# Changing a nanobody against an Hpt domain-containing protein

The target is an Hpt domain-containing protein from Micrococcaceae: MWGGTKAAPARDVQTLPLVDPAVLQDLEDQLGRSDLATNFAKDYVGLWEQREHRLAVSLADADRDAALESVISLKVSSTMVGARRLAGLAQVLESAVRGGDLSGGLVRELISVQGRATIEELRVQYLQHRV

The starting nanobody, numbered sequentially along its chain: QVQLVESGGGLVQAGGSLRLACIASGRTLSTGAMAWFRQAPGKEREFVAAIFHFGGRTYYGESVKGRFTISRDNAKNTVYLQMNRLKPEDTAVYFCAAIVVVIDPTQYNKPRPFWGQGTQVTVSS

Structure prediction before any mutation:
């Protein structure tokens, strides 16, 4: 299936919600249980600092392959938990890395700041109400 | 978009072992997790095990914890379920699932499970 849209500029991505709660709810419904989706969210939150660190190191080392793996990992994981803004920022950074730009720039800073906000929103909005 | 083929099922005596495999092919786009589910006749589908693609963390249903092990071979796009100390209660059709991030042309990208056709495991007493 063809999506038909280009990656949005970093500024446009900031209009996306930090977390779309329908994503994890829809996944719970499709799988017929909530605990697997809850575990996706718990792992996402728990691994955030390691993921951010790995991305930062790969960019600082100018290691294109590691940077690409890190940003794709961020994009996929963010999409899995409904972290729309982070998934969009990861898409922008992925495009930059594929084009040879490993500086990170504004997009890397936005990922750091918006990532921490995303983690808190997931913790409060989704995980706090799941035991 | 993604096709999953299970293998390794069969008939085994209680206490025995089997190893299931699930080979992913087609568009192996952005897979976030692979999982095994099972369904016995007259029962609801039950979660067995999952492995997250990034980080490799594993999760198990309570009824199989300690007896079953999920693992992955990325070079072969294959996920395995090692089943030890099998019991008659493990008799079921075992389904592989891939949770894949797909493009939704009317909405944002989202995760979607894709299912294999299942492989029968029968544990005789």
């Amino acid at each position: 299936m063809w999506g038909g849209t280009k990656a949005a500029p970093a500024r446009d991505v900031q209009t996306l919600p930090l977390v779309d709660p329908a994503v994890l709810q829809d996944l719970e419904d499709q799988l017929g249980r909530s605990d697997l989706a809850t575990n996706f969210a718990k792992d996402y939150v728990g691994l955030w600092e390691q993921r951010e660190h790995r991305l930062a190191v790969s960019l600082a080392d100018a290691d294109r392959d590691a940077a690409l793996e890190s940003v794709i990992s961020l994009k996929v994981s963010s999409t899995m938990v409904g972290a729309r803004r982070l998934a969009g920022l990861a898409q922008v950074l992925e495009s930059a890395v594929r084009g040879g730009d490993l500086s990170g720039g504004l997009v890397r800073e936005l990922i750091s700041v918006q990532g921490r906000a995303t983690i808190e929103e997931l913790r409060v909005q989704y995980l706090q109400h799941r035991v | 978009q993604v096709q999953l083929v299970e293998s390794g099922g069969g008939l085994v005596q209680a206490g025995g072992s089997l190893r299931l495999a699930c080979i992913a092919s087609g568009r192996t786009l952005s897979t976030g997790a692979m999982a095994w589910f099972r369904q016995a006749p007259g029962k609801e589908r039950e979660f067995v095990a999952a492995i997250f693609h990034f980080g490799g963390r594993t999760y198990y249903g309570e009824s199989v914890k300690g007896r079953f092990t999920i693992s992955r071979d990325n070079a072969k796009n294959t996920v395995y379920l090692q089943m030890n100390r099998l019991k008659p209660e493990d008799t079921a059709v075992y389904f592989c699932a891939a949770i894949v991030v797909v493009i939704d042309p009317t909405q944002y990208n989202k995760p979607r499970p894709f299912w294999g056709q299942g492989t029968q495991v029968t544990v005789s007493s």

All structures and binding outcomes here are computed predictions, untested by experiment.

## Mutant 1: L29->S + I99->L

In the binder, L29 of CDR1 has no stable contact with the target, while I99 of CDR3 rests against target F40 and M80. Swap in L29->S + I99->L and the nanobody ends up a much weaker predicted binder.

S29 makes no lasting contact either. L99 keeps both partners and adds target L27, but binder N109 loses its backbone hydrogen bond to target R84, and binder P113 leaves target L31. Leucine branches farther from the backbone than isoleucine, which may unsettle CDR3, though the two changes are not separated. The starting sequence remains the working design.

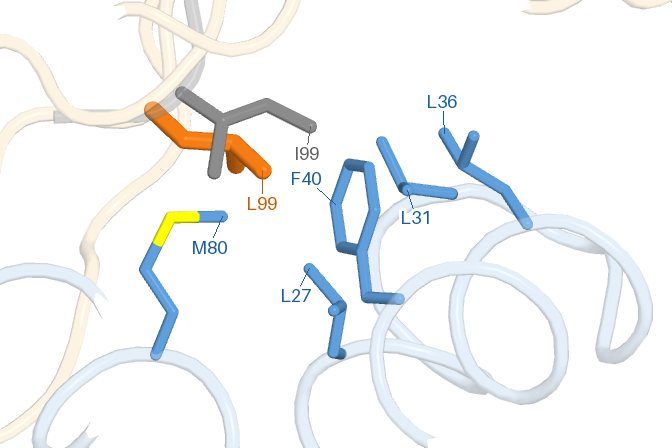
I99->L beside target L27, L31, L36, F40 and M80, with the old side chain gray, the new one orange and target residues blue. Only one of the repeated predictions is pictured each time, with dashes for its possible hydrogen bonds; the text counts only contacts that most of the models share.

## Mutant 2: L29->S + A33->I

The same change at binder position 29 now accompanies one at A33, whose methyl group in CDR1 touches target F40. When L29->S + A33->I is introduced into the working design, predicted binding improves.

I33 reaches target L36 and M80 as well as F40, while S29 still has no steady partner. Binder I99 gives up target F40, and binder Y59 loses its hydrogen bond to target D43. The larger side chain plausibly fills hydrophobic space that alanine leaves empty, although the gain belongs to the pair. Both changes are carried forward.

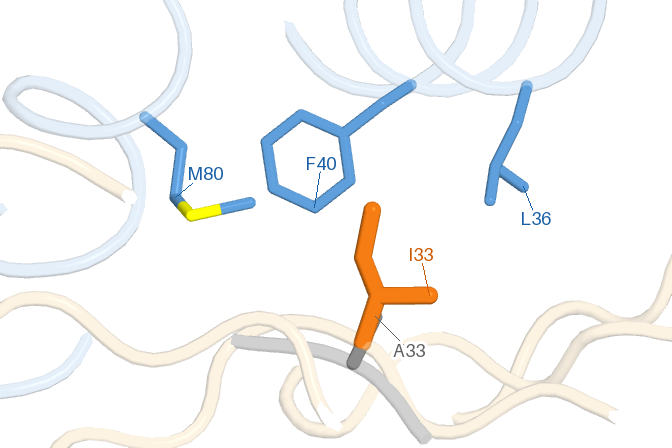
A33->I with target L36, F40 and M80.

## Mutant 3: I33->L + I99->L + Q107->G

Binder I33 contacts target L36, F40 and M80. In CDR3, I99 lies against target L27, L31 and M80, and Q107 grazes target M1. The short version for this trio: much worse predicted binding.

The binder shifts on the target. L33 only brushes target M80, L99 loses target L31, and G107 has no stable partner. Leucine and isoleucine are similarly hydrophobic, so the lost packing suggests that shape matters, though glycine may also loosen the loop. None of the changes is kept.

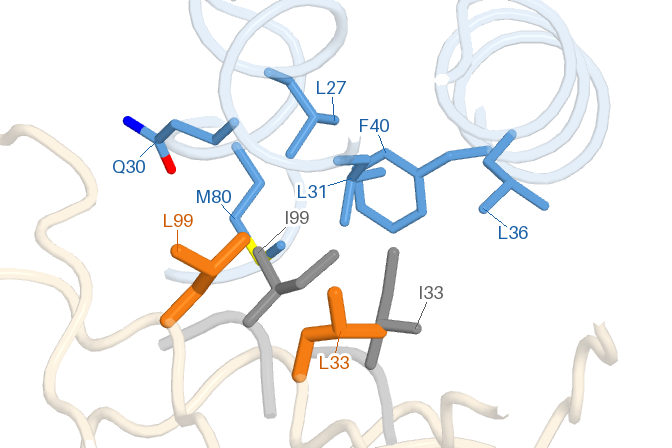
I99->L and I33->L among target L27, Q30, L31, L36, F40 and M80.

## Mutant 4: T106->S

Binder T106 sits in CDR3 without any persistent target contact. The predicted change in binding for T106->S: essentially none.

S106 is equally uninvolved, and a new contact between binder A50 and target L36 brings no evident benefit. Removing a methyl group outside the interface probably costs little. The working design keeps T106.

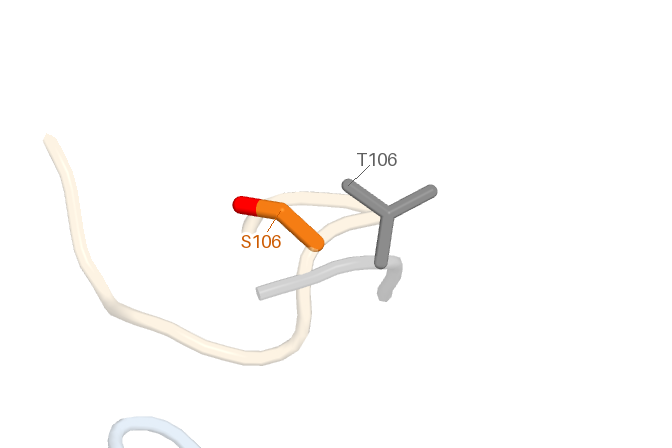
T106->S, with no target residue near enough to draw.

## Mutant 5: I99->Y + P111->K + P113->Y

In the binder's CDR3, I99 touches target L27, L31 and M80, P111 touches target V23 and M80, and P113 touches target Q30 and L31. Swap in all three changes and the modelled binding ends up far weaker.

The binder repositions, with Y99 retaining only target M80 and K111 only target V23. Y113 stays on target Q30 and hydrogen bonds to target D26, but leaves L31. Bulky or charged side chains probably suit this largely hydrophobic surface poorly, though no single change can be blamed. The mutant is dropped.

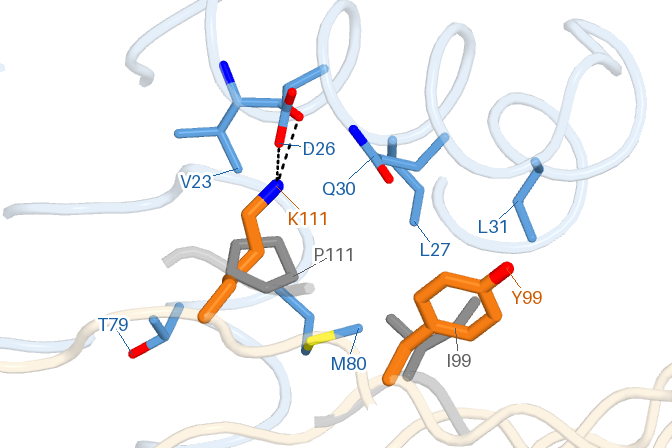
I99->Y and P111->K with target V23, D26, L27, Q30, L31, T79 and M80.

## Mutant 6: G55->N

G55, in the binder's CDR2, has no side chain and no steady target contact. When G55->N enters the working design, computed binding is improved.

N55 hydrogen bonds to target D43. Next door, binder F54 trades target S73 and V76 for D43 and Y44, while binder F52 leaves D43. An amide is a good hydrogen bond donor for a carboxylate, so the new bond probably helps, perhaps along with the resettled F54 ring. N55 joins the working design.

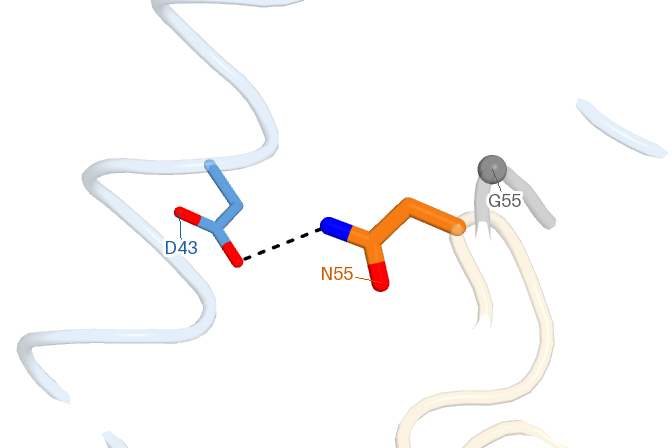
G55->N beside target D43.

## Mutant 7: I33->V + F54->P

Binder I33 now touches target L27, F40 and M80, while F54 of CDR2 nestles among target F40, D43, Y44, L47 and S77. In short, I33->V + F54->P is expected to worsen binding.

The binder sits differently, with V33 merely skimming target L31 and M80, and P54 holding only target F40 and S77. Binder I99 also loses target L27 and M80. Both replacements are smaller and likely leave space unfilled, and proline may additionally distort CDR2. Neither is retained.

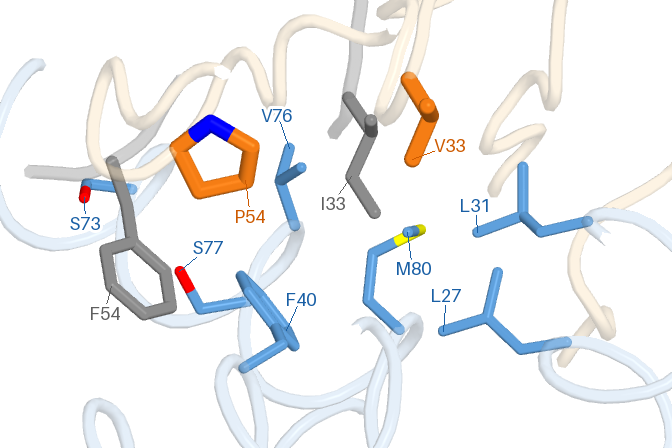
F54->P and I33->V with target L27, L31, F40, S73, V76, S77 and M80.

## Mutant 8: P111->L

The ring of binder P111 lies against target V23 and M80. The predicted effect of P111->L on binding: a large decrease.

L111 keeps those partners, adds target L27 and forms a backbone hydrogen bond to target Q30. Other hydrogen bonds appear too, while binder F54 loses target Y44 and binder I99 loses target L27. The contacts do not readily explain so large a drop, though the longer side chain may crowd its neighbours. P111 stays.

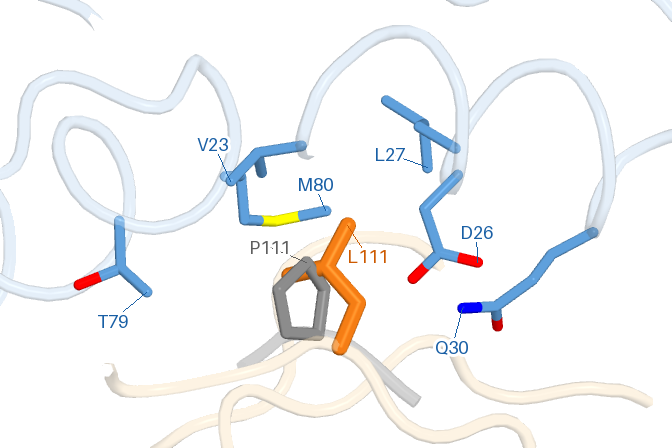
P111->L with target V23, D26, L27, Q30, T79 and M80.

## Mutant 9: S29->A

Binder S29 makes only glancing contact with target V76. Swap in S29->A and the nanobody is predicted to bind much like the working design.

A29 has no steady partner, and binder Y59 regains its hydrogen bond to target D43. The serine hydroxyl apparently contributes little at this edge of the interface. S29 remains in place.

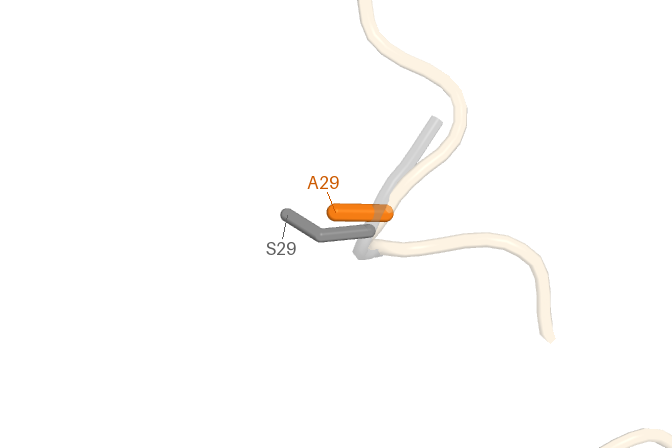
S29->A, with no target residue close enough to show.

## Mutant 10: T106->S + Y108->N

In CDR3, binder T106 has no regular partner, whereas Y108 leans on target L16 and R84. When T106->S + Y108->N is introduced, predicted binding is left essentially unchanged.

Neither new residue holds on to the target, while binder F52 picks up target L36. Since the tyrosine's contacts vanish without an evident penalty, they are probably peripheral: a visible contact need not be an important one. The working design is unaltered.

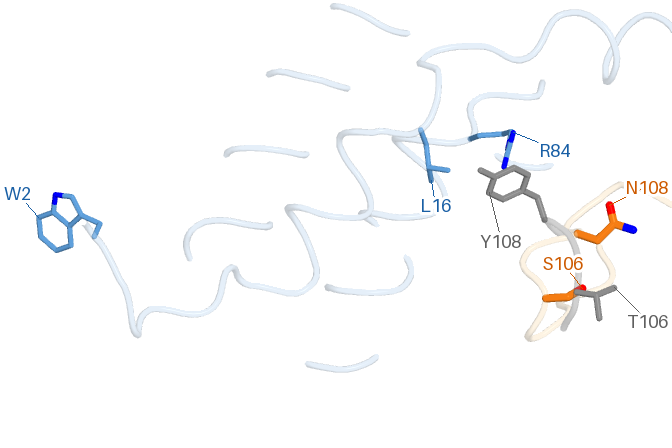
Y108->N and T106->S with target W2, L16 and R84.

## Mutant 11: R57->K + P111->V

Binder R57, in CDR2, forms a salt bridge with target D43, and binder P111 touches target V23 and M80. The short version for R57->K + P111->V: likely no change in modelled binding.

K57 preserves the positive charge and the salt bridge. V111 meets target T79 and M80, and its backbone hydrogen bonds to target Q30. Valine is close to proline in size, which may explain why it seems tolerated where leucine is not, although the paired changes could offset each other. Neither is adopted.

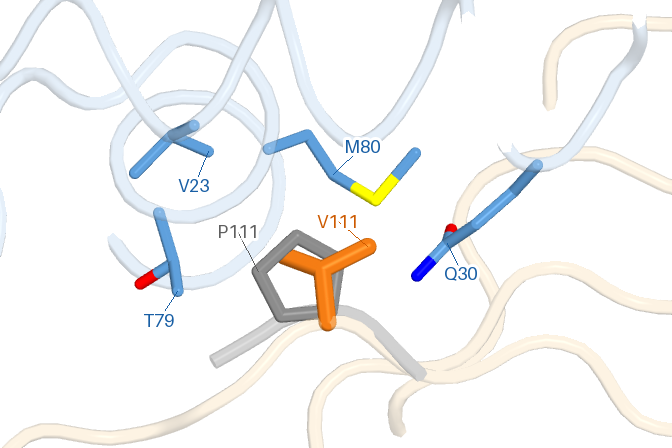
P111->V with target V23, Q30, T79 and M80.

## Mutant 12: I99->Y + P113->K

Binder I99 sits against target L27, L31 and M80, and binder P113 against target Q30. The computed change in binding for this pair: a steep decrease.

Y99 touches target L27, Q30 and L31 but no longer M80. K113 stays against target Q30 and hydrogen bonds to it. Tyrosine may fit poorly where isoleucine bridges the leucines and methionine, in line with mutant 5, but lysine could share the blame. Both changes are discarded.

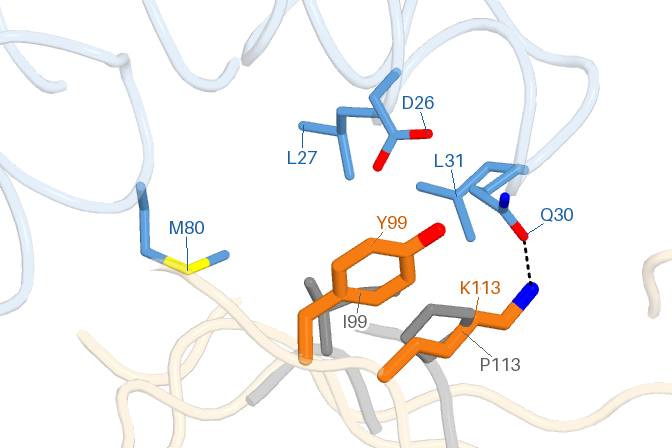
I99->Y and P113->K with target D26, L27, Q30, L31 and M80.

## Mutant 13: F52->Y + F54->A

In CDR2, binder F52 covers target N39 and F40, and binder F54 contacts target F40, D43, Y44, L47 and S77. Swap in F52->Y + F54->A and predicted binding ends up much weaker.

Y52 stays on target F40 and hydrogen bonds to its backbone, but A54 scarcely reaches target S73 and S77. Binder I33 and I99 both lose target L27. Removing the broad F54 ring is the likeliest cause, though the added hydroxyl is not tested alone. Both phenylalanines stay.

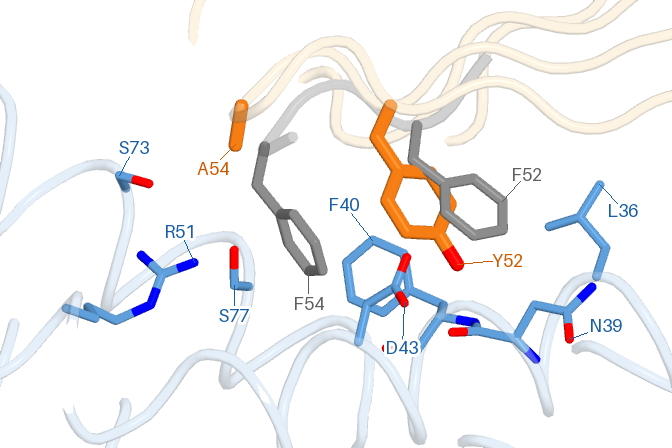
F52->Y and F54->A with target L36, N39, F40, D43, R51, S73 and S77.

## Mutant 14: P113->W

Binder P113, near the end of CDR3, touches target Q30. When P113->W is introduced into the working design, binding is predicted to weaken.

W113 contacts target Q30 and L31, and the backbone of binder Y60 gains a hydrogen bond to target R33. However, binder I99 loses target L27 and L31. The large indole seems to win its place at the expense of existing packing. The change is not kept.

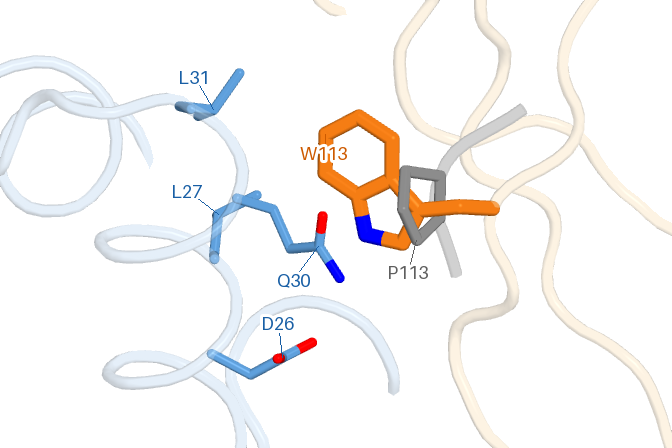
P113->W with target D26, L27, Q30 and L31.

## Mutant 15: P111->Q

Binder P111 presents a compact, nonpolar ring to target V23 and M80. In brief, P111->Q is expected to make binding far worse.

Q111 hydrogen bonds to the backbone of target V23 but loses the proline's packing. A long polar side chain is probably a poor match for this hydrophobic spot, consistent with the mutant carrying lysine here. The working design again keeps P111.

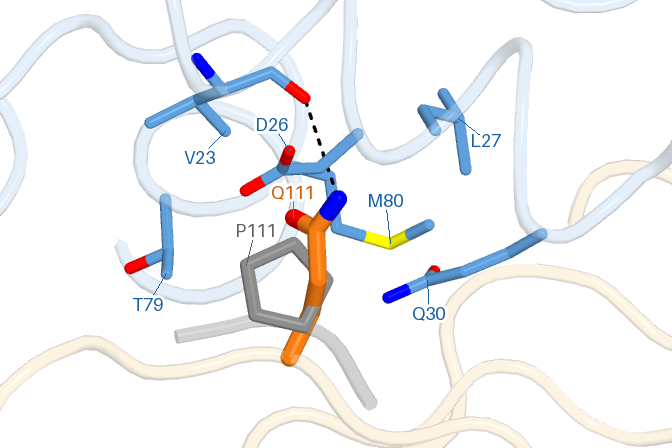
P111->Q with target V23, D26, L27, Q30, T79 and M80.

## Mutant 16: G32->L

G32, in the binder's CDR1, lightly brushes target F40 and M80. The predicted result of G32->L: a large loss of binding.

L32 presses against target F40, V76 and M80. Despite some gains elsewhere, binder I33, F54 and Y59 lose target L27, Y44 and L36, respectively. Leucine may wedge into a space too tight for it, or the loop may need a backbone shape that favors glycine. G32 is retained.

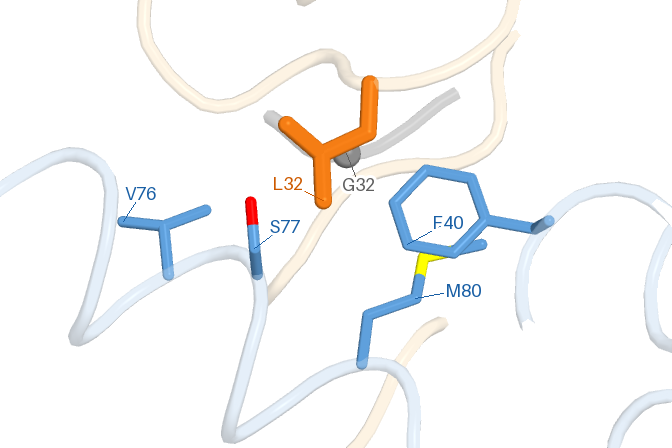
G32->L with target F40, V76, S77 and M80.

## Mutant 17: F54->L + Q107->G + P113->W

Binder F54 touches target F40, D43, Y44, L47 and S77, binder Q107 has no stable partner, and binder P113 meets target Q30. Swap in these changes and the nanobody ends up a weaker predicted binder.

L54 keeps the ring's partners except S77, G107 grazes target G4 and K6, and W113 rests on target Q30 while hydrogen bonding to target D26. As in mutant 14, binder I99 loses target L27 and L31, so tryptophan may account for the decline, leaving the other changes hard to judge. None is carried forward.

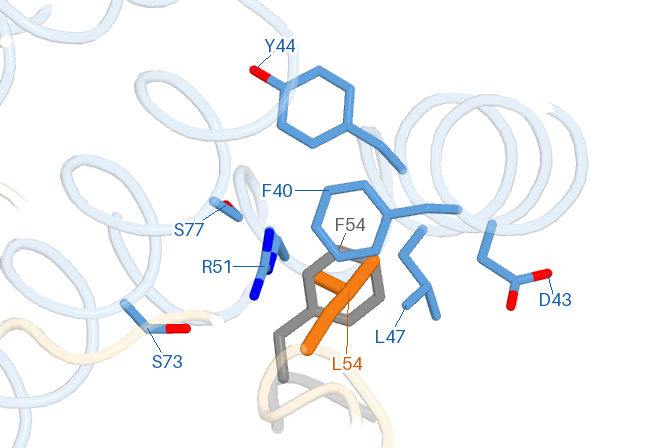
F54->L with target F40, D43, Y44, L47, R51, S73 and S77.

## Mutant 18: I33->F + D104->T + P113->I

Binder I33 contacts target L27, F40 and M80. In CDR3, D104 has no lasting contact and P113 touches target Q30. When these changes are introduced into the working design, predicted binding improves.

F33 spans target L31, L36, F40 and M80, T104 stays unengaged, and I113 adds a backbone hydrogen bond to its contact with target Q30. Binder Y59 and N109 recover their hydrogen bonds to target D43 and R84, respectively. The aromatic ring plausibly fills the hydrophobic patch more fully, but the credit cannot be divided. All three changes are kept.

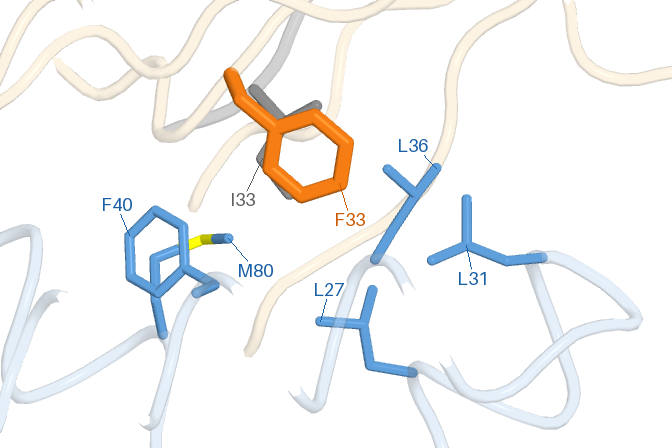
I33->F with target L27, L31, L36, F40 and M80.

## The final design

The best design overall is mutant 18: QVQLVESGGGLVQAGGSLRLACIASGRTSSTGFMAWFRQAPGKEREFVAAIFHFNGRTYYGESVKGRFTISRDNAKNTVYLQMNRLKPEDTAVYFCAAIVVVITPTQYNKPRIFWGQGTQVTVSS

Relative to the start, it carries L29->S + A33->F + G55->N + D104->T + P113->I. It is predicted to bind far better, and its interface is modelled with confidence.

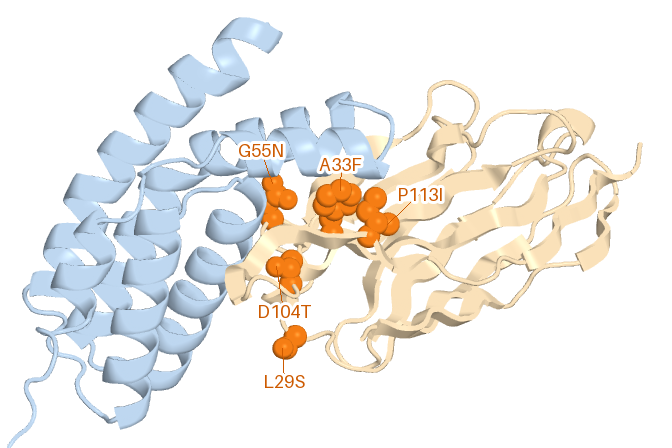
The final complex, with the target pale blue, the binder pale orange and side chains that differ from the start as orange spheres.

## What this target wants from a binder

The predictions favor well-fitted hydrophobic side chains against the helical surface formed by target L27, L31, L36, F40 and M80. At binder position 33, isoleucine and then phenylalanine feature in the improved designs. Isoleucine is favored at 99, where every replacement fares badly, though always alongside other changes. Position 111 suits compact, nonpolar proline or perhaps valine, and 113 accommodates proline or isoleucine beside target Q30.

In CDR2, the predictions favor keeping binder F52 and a large hydrophobic residue such as F54 around target F40. Target D43 is best served by hydrogen bond donors, binder N55 and Y59, and a positive charge at binder position 57. Binder positions 29, 106 and 108 appear more forgiving.

The predictions argue against bulk at binder position 32, long or polar side chains at 111, tryptophan at 113, and combinations that shrink 54 to alanine or proline. New contacts and hydrogen bonds alone do not ensure better predicted binding, so judge each change by what happens to the surrounding packing as well.